User: What surface does this nanobody cover on its target, a bacterial peptidase M23 domain-containing protein?

Target: MGKNILQSPTGQGVRVDNMGDGHYGAQRNRNGHTYPHKGVDFLCKPGQSVVSPISGTITRLARPYSKGPYSGCVIENKKIKIKMFYVDVPPQAAGKAVFRGEHIGIAQDISLKYGREMKPHIHMQVERVDPELLLQEGL

Starting nanobody: EVQLVESGGGLVQAGGSLRLSCVASGITLSSYANAWYRQPPGNERDWVATIIKTTPVYADSVKGRFTVSRDNAKNTLYLQMNSLEPEDTATYYCWDHDAWIWGQGTLVTVSS

Modelled complex:
Amino acid sequence: MGKNILQSPTGQGVRVDNMGDGHYGAQRNRNGHTYPHKGVDFLCKPGQSVVSPISGTITRLARPYSKGPYSGCVIENKKIKIKMFYVDVPPQAAGKAVFRGEHIGIAQDISLKYGREMKPHIHMQVERVDPELLLQEGL
Amino acid sequence: EVQLVESGGGLVQAGGSLRLSCVASGITLSSYANAWYRQPPGNERDWVATIIKTTPVYADSVKGRFTVSRDNAKNTLYLQMNSLEPEDTATYYCWDHDAWIWGQGTLVTVSS
Repeated sequence: MGKNILQSPTGQGVRVDNMGDGHYGAQRNRNGHTYPHKGVDFLCKPGQSVVSPISGTITRLARPYSKGPYSGCVIENKKIKIKMFYVDVPPQAAGKAVFRGEHIGIAQDISLKYGREMKPHIHMQVERVDPELLLQEGL
Repeated sequence: EVQLVESGGGLVQAGGSLRLSCVASGITLSSYANAWYRQPPGNERDWVATIIKTTPVYADSVKGRFTVSRDNAKNTLYLQMNSLEPEDTATYYCWDHDAWIWGQGTLVTVSS
């Protein structure tokens, strides 16, 4: 088995640009409140294939905002639950099984919302993980 | 029955060209999103190109050599492949975003 529990959803690195740092734990500011980034922002080419980081089921669609065109999904198995944003996933995907590395949707362009200094990216967040998985792979 | 059927694959010499077709039946290819993927022998399926409405996007490895297009009147997605290289050898699959379906694939073999 490979060492990586998760496959990169875009095959590209983590976003760092003039608008911020896409690494987990990076500082975010909203209305004067500081909080840590709860996921990882992977660089993407808008329109590219986005793949599942794990084998599991797409259990539902997910939206990062109450309005607008941006979307995403939740993929989970017994060991881990992943939420992803800025990927266009059609309603028919809900309930479908996917393999790690299998196409799940099409990268959206979040720079259209925040401006061109923000590089397009996919937000990926671990919502739940079986801690025994972390003991096997180390930190 | 809803399906996508790819055709146009075959054996071609390096530097040559092929045009793949993907015909949809049981559904209408929308003006939305369709894509081509490929699976080289013994390897994972890789993204090749996507067309969203009228705008194509390409993987870096094929940009400038491949062109994706869609003919809604014929309910067909196309992939024009020029300047083919042995590394392009793969089974090529088309994909429909709205229906969430894949075709059965068409084999392309590029000989040196």

Reply: It covers a patch of strands and loops beside a short helix. On one side, the binder's CDR2 and framework lie across target K45, G47, Q48 and S49. In the middle, binder Y37, W95 and W102 gather around target H103. On the other side, CDR3 reaches target D88, P90, A93 and I104. Numbering is sequential along each chain, not an antibody scheme. All structures and outcomes here are computed, and would need experiments to confirm them.

User: Calling the best design so far the parent, what does I52F do?

Reply: It ties with the parent in silico. In CDR2, isoleucine only grazes target G47 and I106, while phenylalanine rests against both and adds target P46. The extra contact brings no clear benefit, so I52 stays.

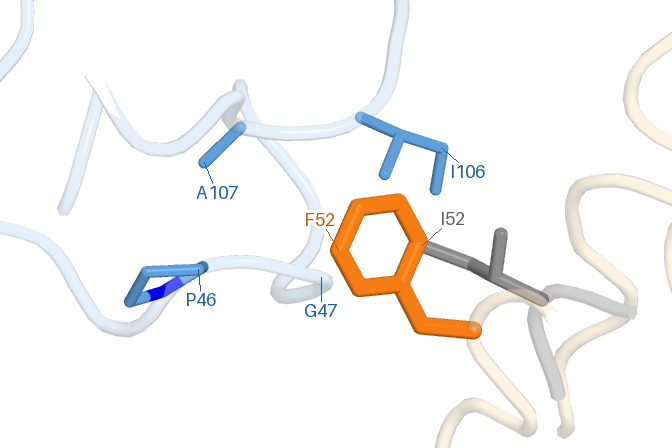
I52F near target P46, G47 and I106, with the old side chain gray, the new one orange and target residues blue. The close-ups each come from a single predicted structure, whose polar contacts are dashed; the description keeps to bonds found in a majority of the models.

User: And V57N/H97M?

Reply: This design underperforms badly in silico. In the parent, V57 leans on target K45, and H97 hydrogen-bonds to target D88 while touching P90 and I106. Methionine cannot replace that bond, a plausible cause, but the variant has no reliable predicted placement and either mutation could be responsible.

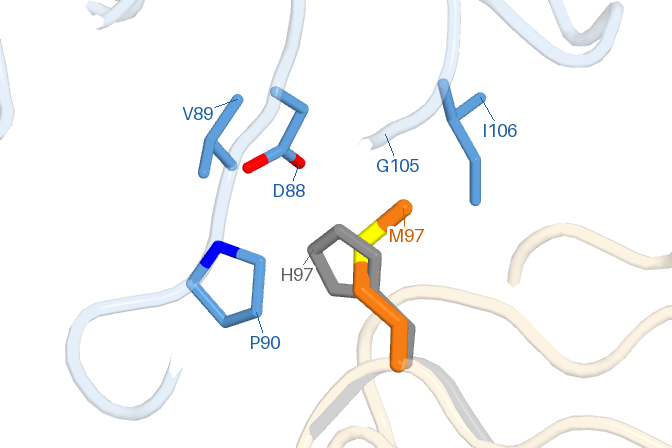
H97M overlaid on the parent's pose, near target D88, P90 and I106.

User: What about Y32F?

Reply: It matches the parent in silico. Removing this CDR1 hydroxyl removes a hydrogen bond to target D88, while the ring stays in contact. That bond appears dispensable, but the parent stands.

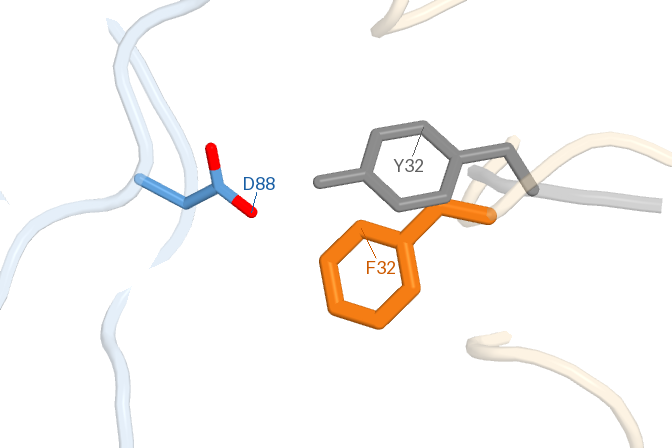
Y32F beside target D88.

User: How does T50F fare?

Reply: In silico, it underperforms by a wide margin. The small CDR2 threonine hydrogen-bonds to the backbone of target G47. Phenylalanine lacks a polar group and may be too bulky here, though the modelled complex is too uncertain to show it.

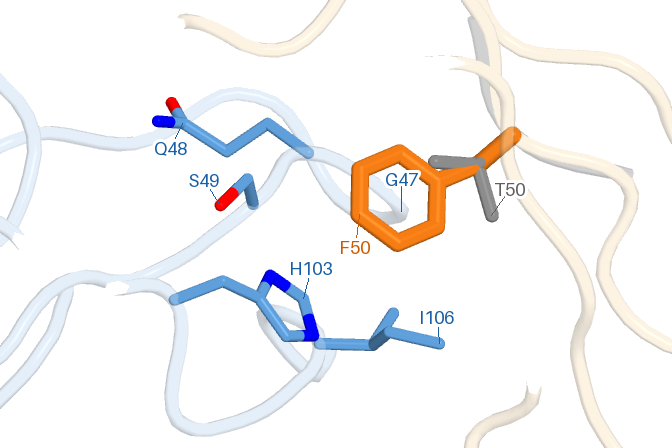
T50F overlaid on the parent's pose, near target G47, Q48 and S49.

User: What happens with T50N/Y58W?

Reply: The pair outperforms the parent in silico and is carried forward. N50 keeps the bond to the target's G47 backbone, and W58 bonds to target K45 through its own backbone, as tyrosine does. Elsewhere, binder I52 settles against target G47 and binder W100 reaches target K96. Binder D60 loses its salt bridge to target K45, and binder W95 leaves target I106, so neither contact seems essential. This design alone cannot divide the credit.

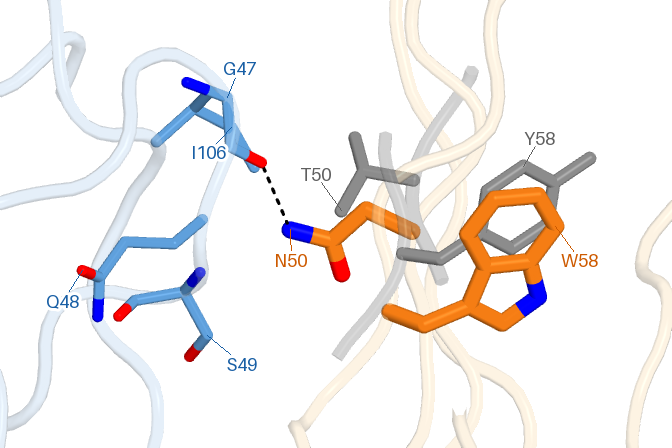
T50N/Y58W, with target G47, Q48, S49 and I106.

User: And I52V/K53R/W100Y?

Reply: This design outperforms in silico and becomes the parent. V52 retains contact with target G47 and I106, and position 53 has no consistent partner before or after. In CDR3, Y100 keeps tryptophan's contacts with target P90, A93, K96 and I104, trading target I58 for Q92. Tyrosine may suit this mix of nonpolar and polar neighbours. Binder Y32 also gains target I106, and binder V57 gains target Q48, but the benefit belongs to the mutations as a group.

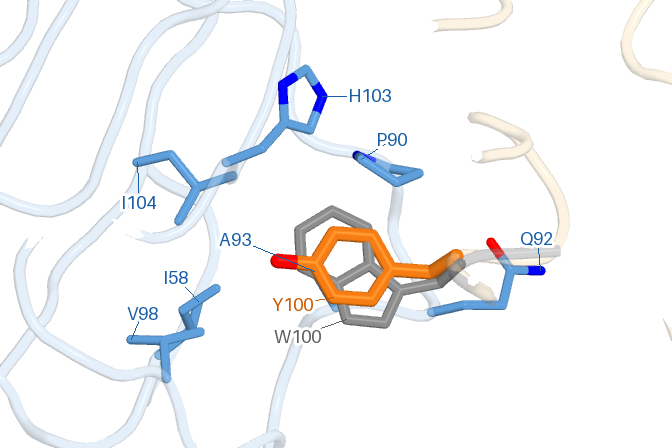
W100Y among target I58, P90, Q92, A93 and I104.

User: What does N50T/Y100F do?

Reply: It underperforms in silico. T50 still bonds to the target's G47 backbone, and F100 keeps tyrosine's neighbours while adding target I58 and V98. Binder W95 regains target I106, but binder Y32 loses it, and binder V57 loses target Q48. Broader nonpolar contact at position 100 does not ensure a better design.

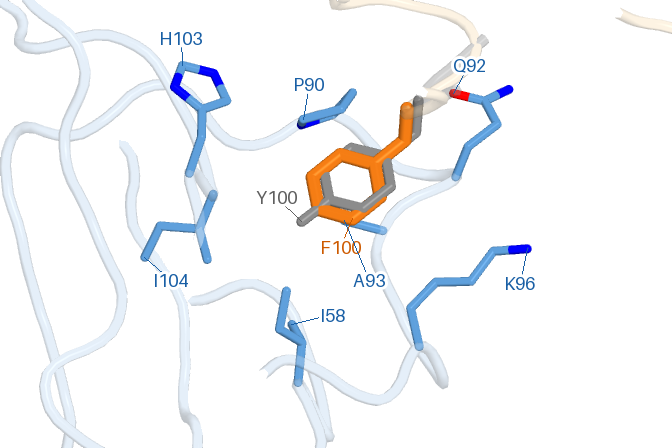
Y100F among target I58, P90, A93, K96 and I104.

User: And N50T alone?

Reply: It also underperforms in silico, which isolates a preference for asparagine. Both residues bond to the target's G47 backbone. With threonine, binder A33, V57 and Y100 lose target I106, Q48 and Q92 respectively, although binder W95 gains target I106 and Y100 bonds to the target's I104 backbone. The longer amide may let the whole binder sit more favorably.

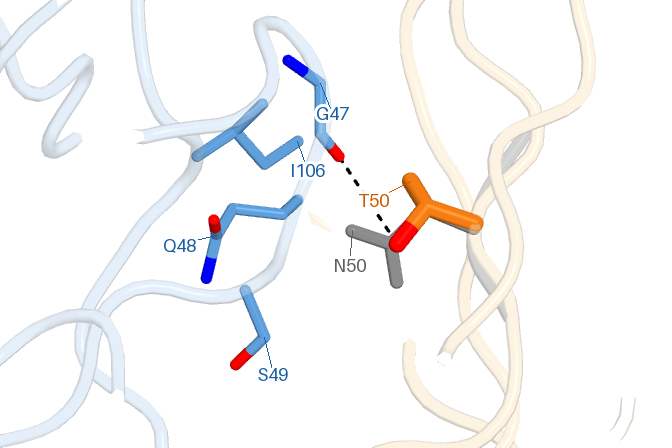
N50T near target G47, Q48, S49 and I106.

User: How about W58E?

Reply: The result is level in silico, and W58 stays. This position bonds to target K45 through its backbone, which probably explains why such a different side chain is tolerated. Binder V57 slips off target Q48 at no evident cost.

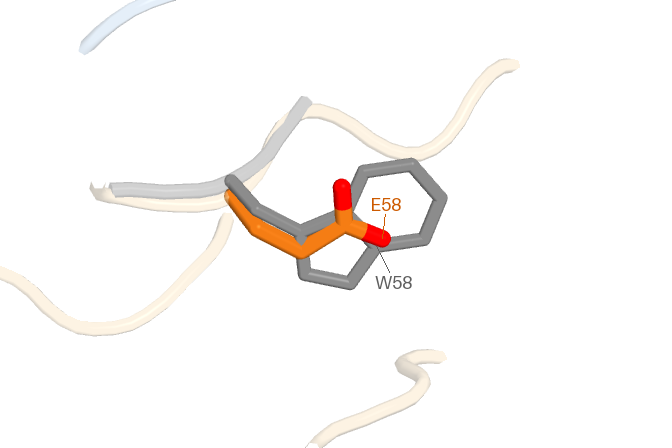
W58E, with no target residue close enough to draw.

User: What about Y32N?

Reply: It performs like the parent in silico and is not kept. Asparagine gives up tyrosine's bond to target D88 and its contacts with D88 and I106. Binder V57 leaves target Q48, while binder Y100 gains a bond to the target's I104 backbone. The ring at 32 seems either minor or easily compensated.

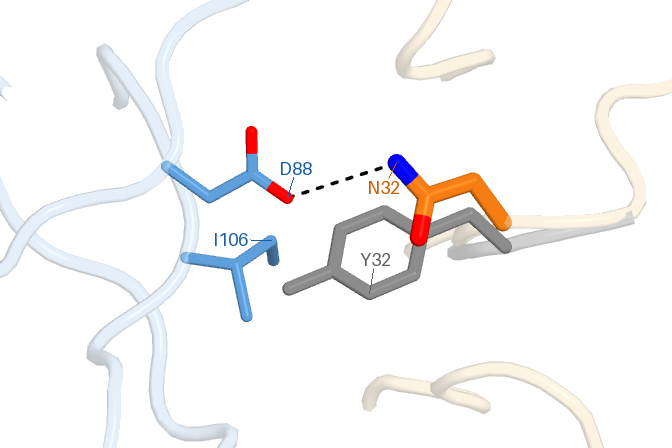
Y32N near target D88 and I106.

User: And V52I/Y100Q?

Reply: This design underperforms sharply in silico, and no dependable binding arrangement emerges. Glutamine lacks the flat ring that Y100 lays against target P90, A93 and I104. Since earlier parents accommodate I52, losing the ring is the likelier cause.

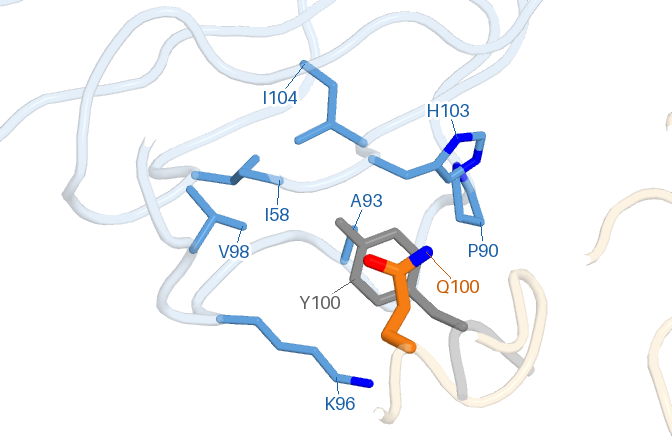
Y100Q with target P90, A93, K96 and I104.

User: What comes of V52I/V57P/Y100G?

Reply: In silico it underperforms severely, leaving its position on the target unresolved. Glycine removes the side chain at 100 altogether. Proline replaces a valine that touches target K45, G47 and Q48, and could distort the neighbouring backbone. These effects cannot be separated.

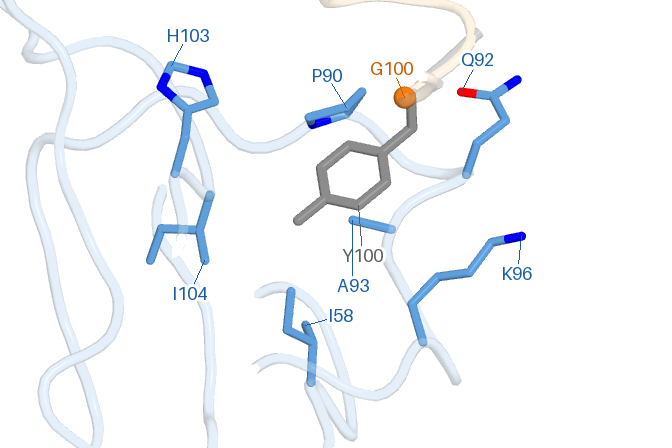
Y100G overlaid on the parent's pose, near target P90, A93 and I104.

User: How does A35G/A99P/Y100S do?

Reply: It greatly underperforms in silico. Serine reaches only target P90, abandoning Q92, A93, K96 and I104. G35 loses alanine's faint contact with target H103, and P99 skims target Q92 as alanine does. Binder V57 also loses target K45 and Q48, and a new bond from binder D98 to target Q92 does not rescue the design. The missing ring is a likely contributor, though glycine and proline may also alter the backbone.

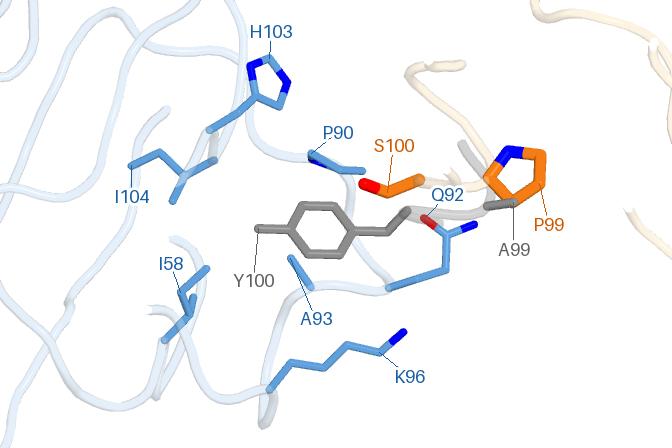
A99P/Y100S near target P90, Q92, A93 and I104.

User: And Y32W/H97P/Y100K?

Reply: This combination underperforms heavily in silico, and its contacts cannot be read with confidence. It replaces both Y32 and H97, the parent's hydrogen-bond partners for target D88. It also swaps the ring at 100 for a flexible, positive side chain that would lie near target K96. Any of these could matter.

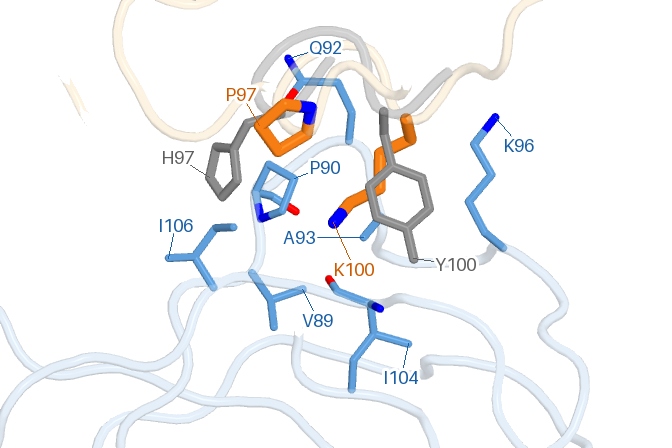
H97P/Y100K overlaid on the parent's pose, near target V89, P90, K96 and I104.

User: What does N50Y/V52L do?

Reply: By a large margin, it underperforms in silico, with no trustworthy placement. In the parent, N50 bonds to the target's G47 backbone and V52 touches target G47 and I106. Position 52 tolerates phenylalanine in the starting design and position 50 does not, so crowding by Y50 is the more plausible explanation.

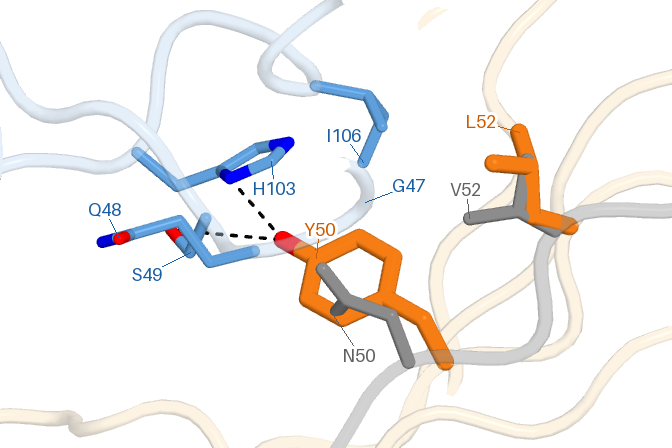
N50Y/V52L near target G47, S49, H103 and I106.

User: What about Y32S?

Reply: Little changes in silico, so Y32 remains. Serine loses hold of target D88 and I106, while binder Y100 bonds to the target's I104 backbone. This echoes Y32N and suggests a permissive position.

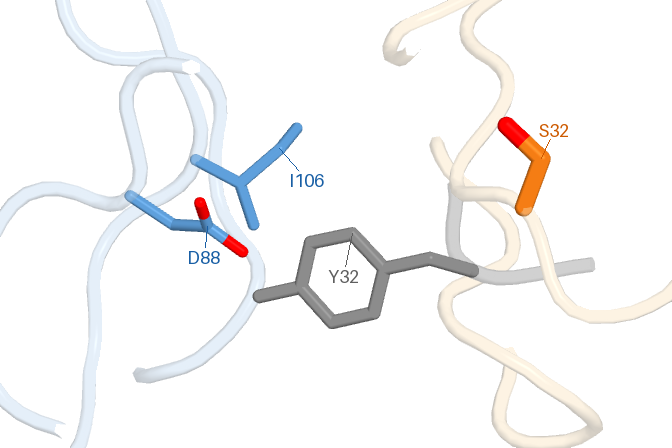
Y32S near target D88 and I106.

User: And N50T/Y100W?

Reply: It underperforms markedly in silico. T50 keeps the bond to target G47, while W100 gains target I58 and V98 but loses Q92 and I104. Contact with target I106 shifts from binder Y32 and A33 to W95 and H97. The drop exceeds that of N50T alone, suggesting that tyrosine fits better than the larger tryptophan in this background.

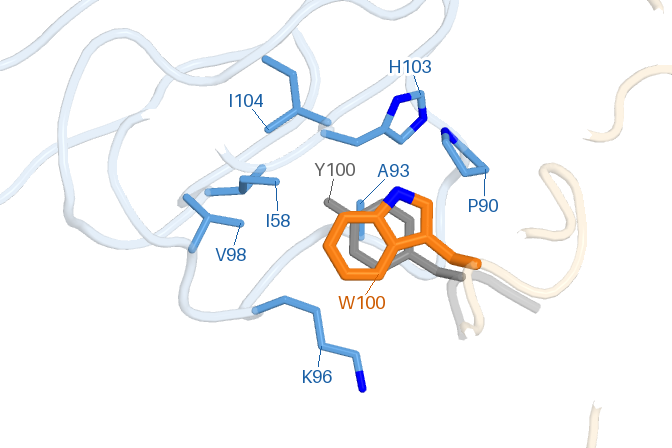
Y100W among target I58, P90, A93, K96 and V98.

User: How does D98A fare?

Reply: It outperforms the parent in silico and is kept. The CDR3 aspartate only brushes target P90 and Q92, and alanine just brushes Q92. The new hydrogen bonds lie elsewhere: binder W47 and N50 to target S49, and binder Y100 to the target's I104 backbone. Removing a charge with no target partner may help the binder settle, but the local contacts do not explain the gain.

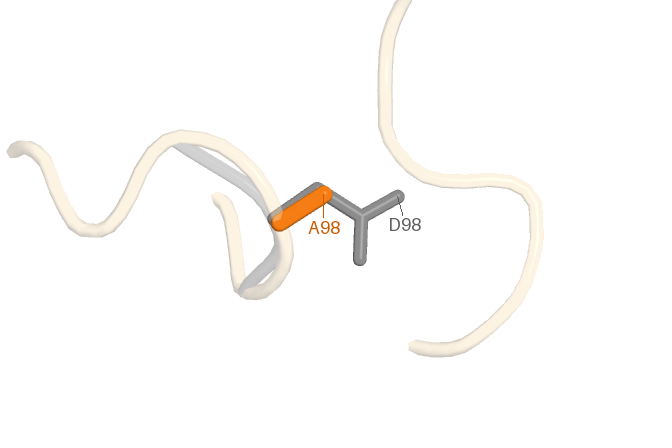
D98A, with no target residue close enough to draw.

User: Which design is best overall?

Reply: The one carrying T50N/I52V/K53R/Y58W/D98A/W100Y. It far outperforms the starting design in silico, and its interface is predicted with confidence.

Final nanobody: EVQLVESGGGLVQAGGSLRLSCVASGITLSSYANAWYRQPPGNERDWVANIVRTTPVWADSVKGRFTVSRDNAKNTLYLQMNSLEPEDTATYYCWDHAAYIWGQGTLVTVSS

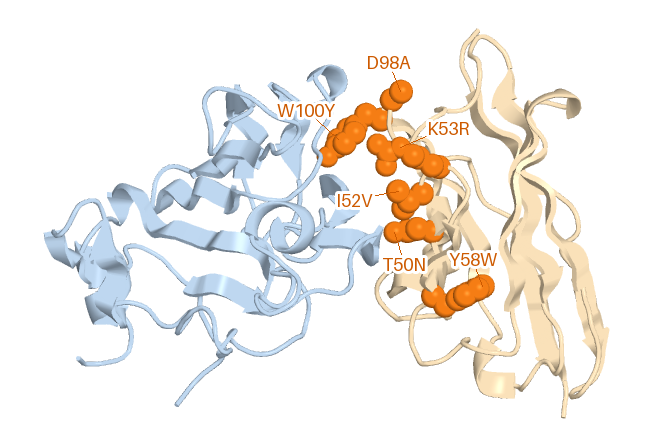
The whole final complex, with the target pale blue, the binder pale orange and side chains that differ from the start as orange spheres.

User: What does this target want from a binder?

Reply: The predictions favor an aromatic ring at binder position 100, preferably tyrosine, which lies against target P90, Q92, A93, K96 and I104 and can bond to the I104 backbone. At binder position 50 they favor asparagine, compact and polar enough to bond to target G47 and S49. At binder position 98, alanine is preferred to aspartate.

The best model also keeps binder H97 bonded to target D88, and binder V52 and V57 against target G47. Binder Y37, W47, W95 and W102 form an aromatic face over target S49 and H103, though no mutation tests it. Binder positions 32 and 58 tolerate very different side chains.

The predictions argue against bulky rings at 50. They also disfavor small or flexible nonaromatic residues at 100 and replacement of V57 or H97, although those changes appear only alongside other mutations.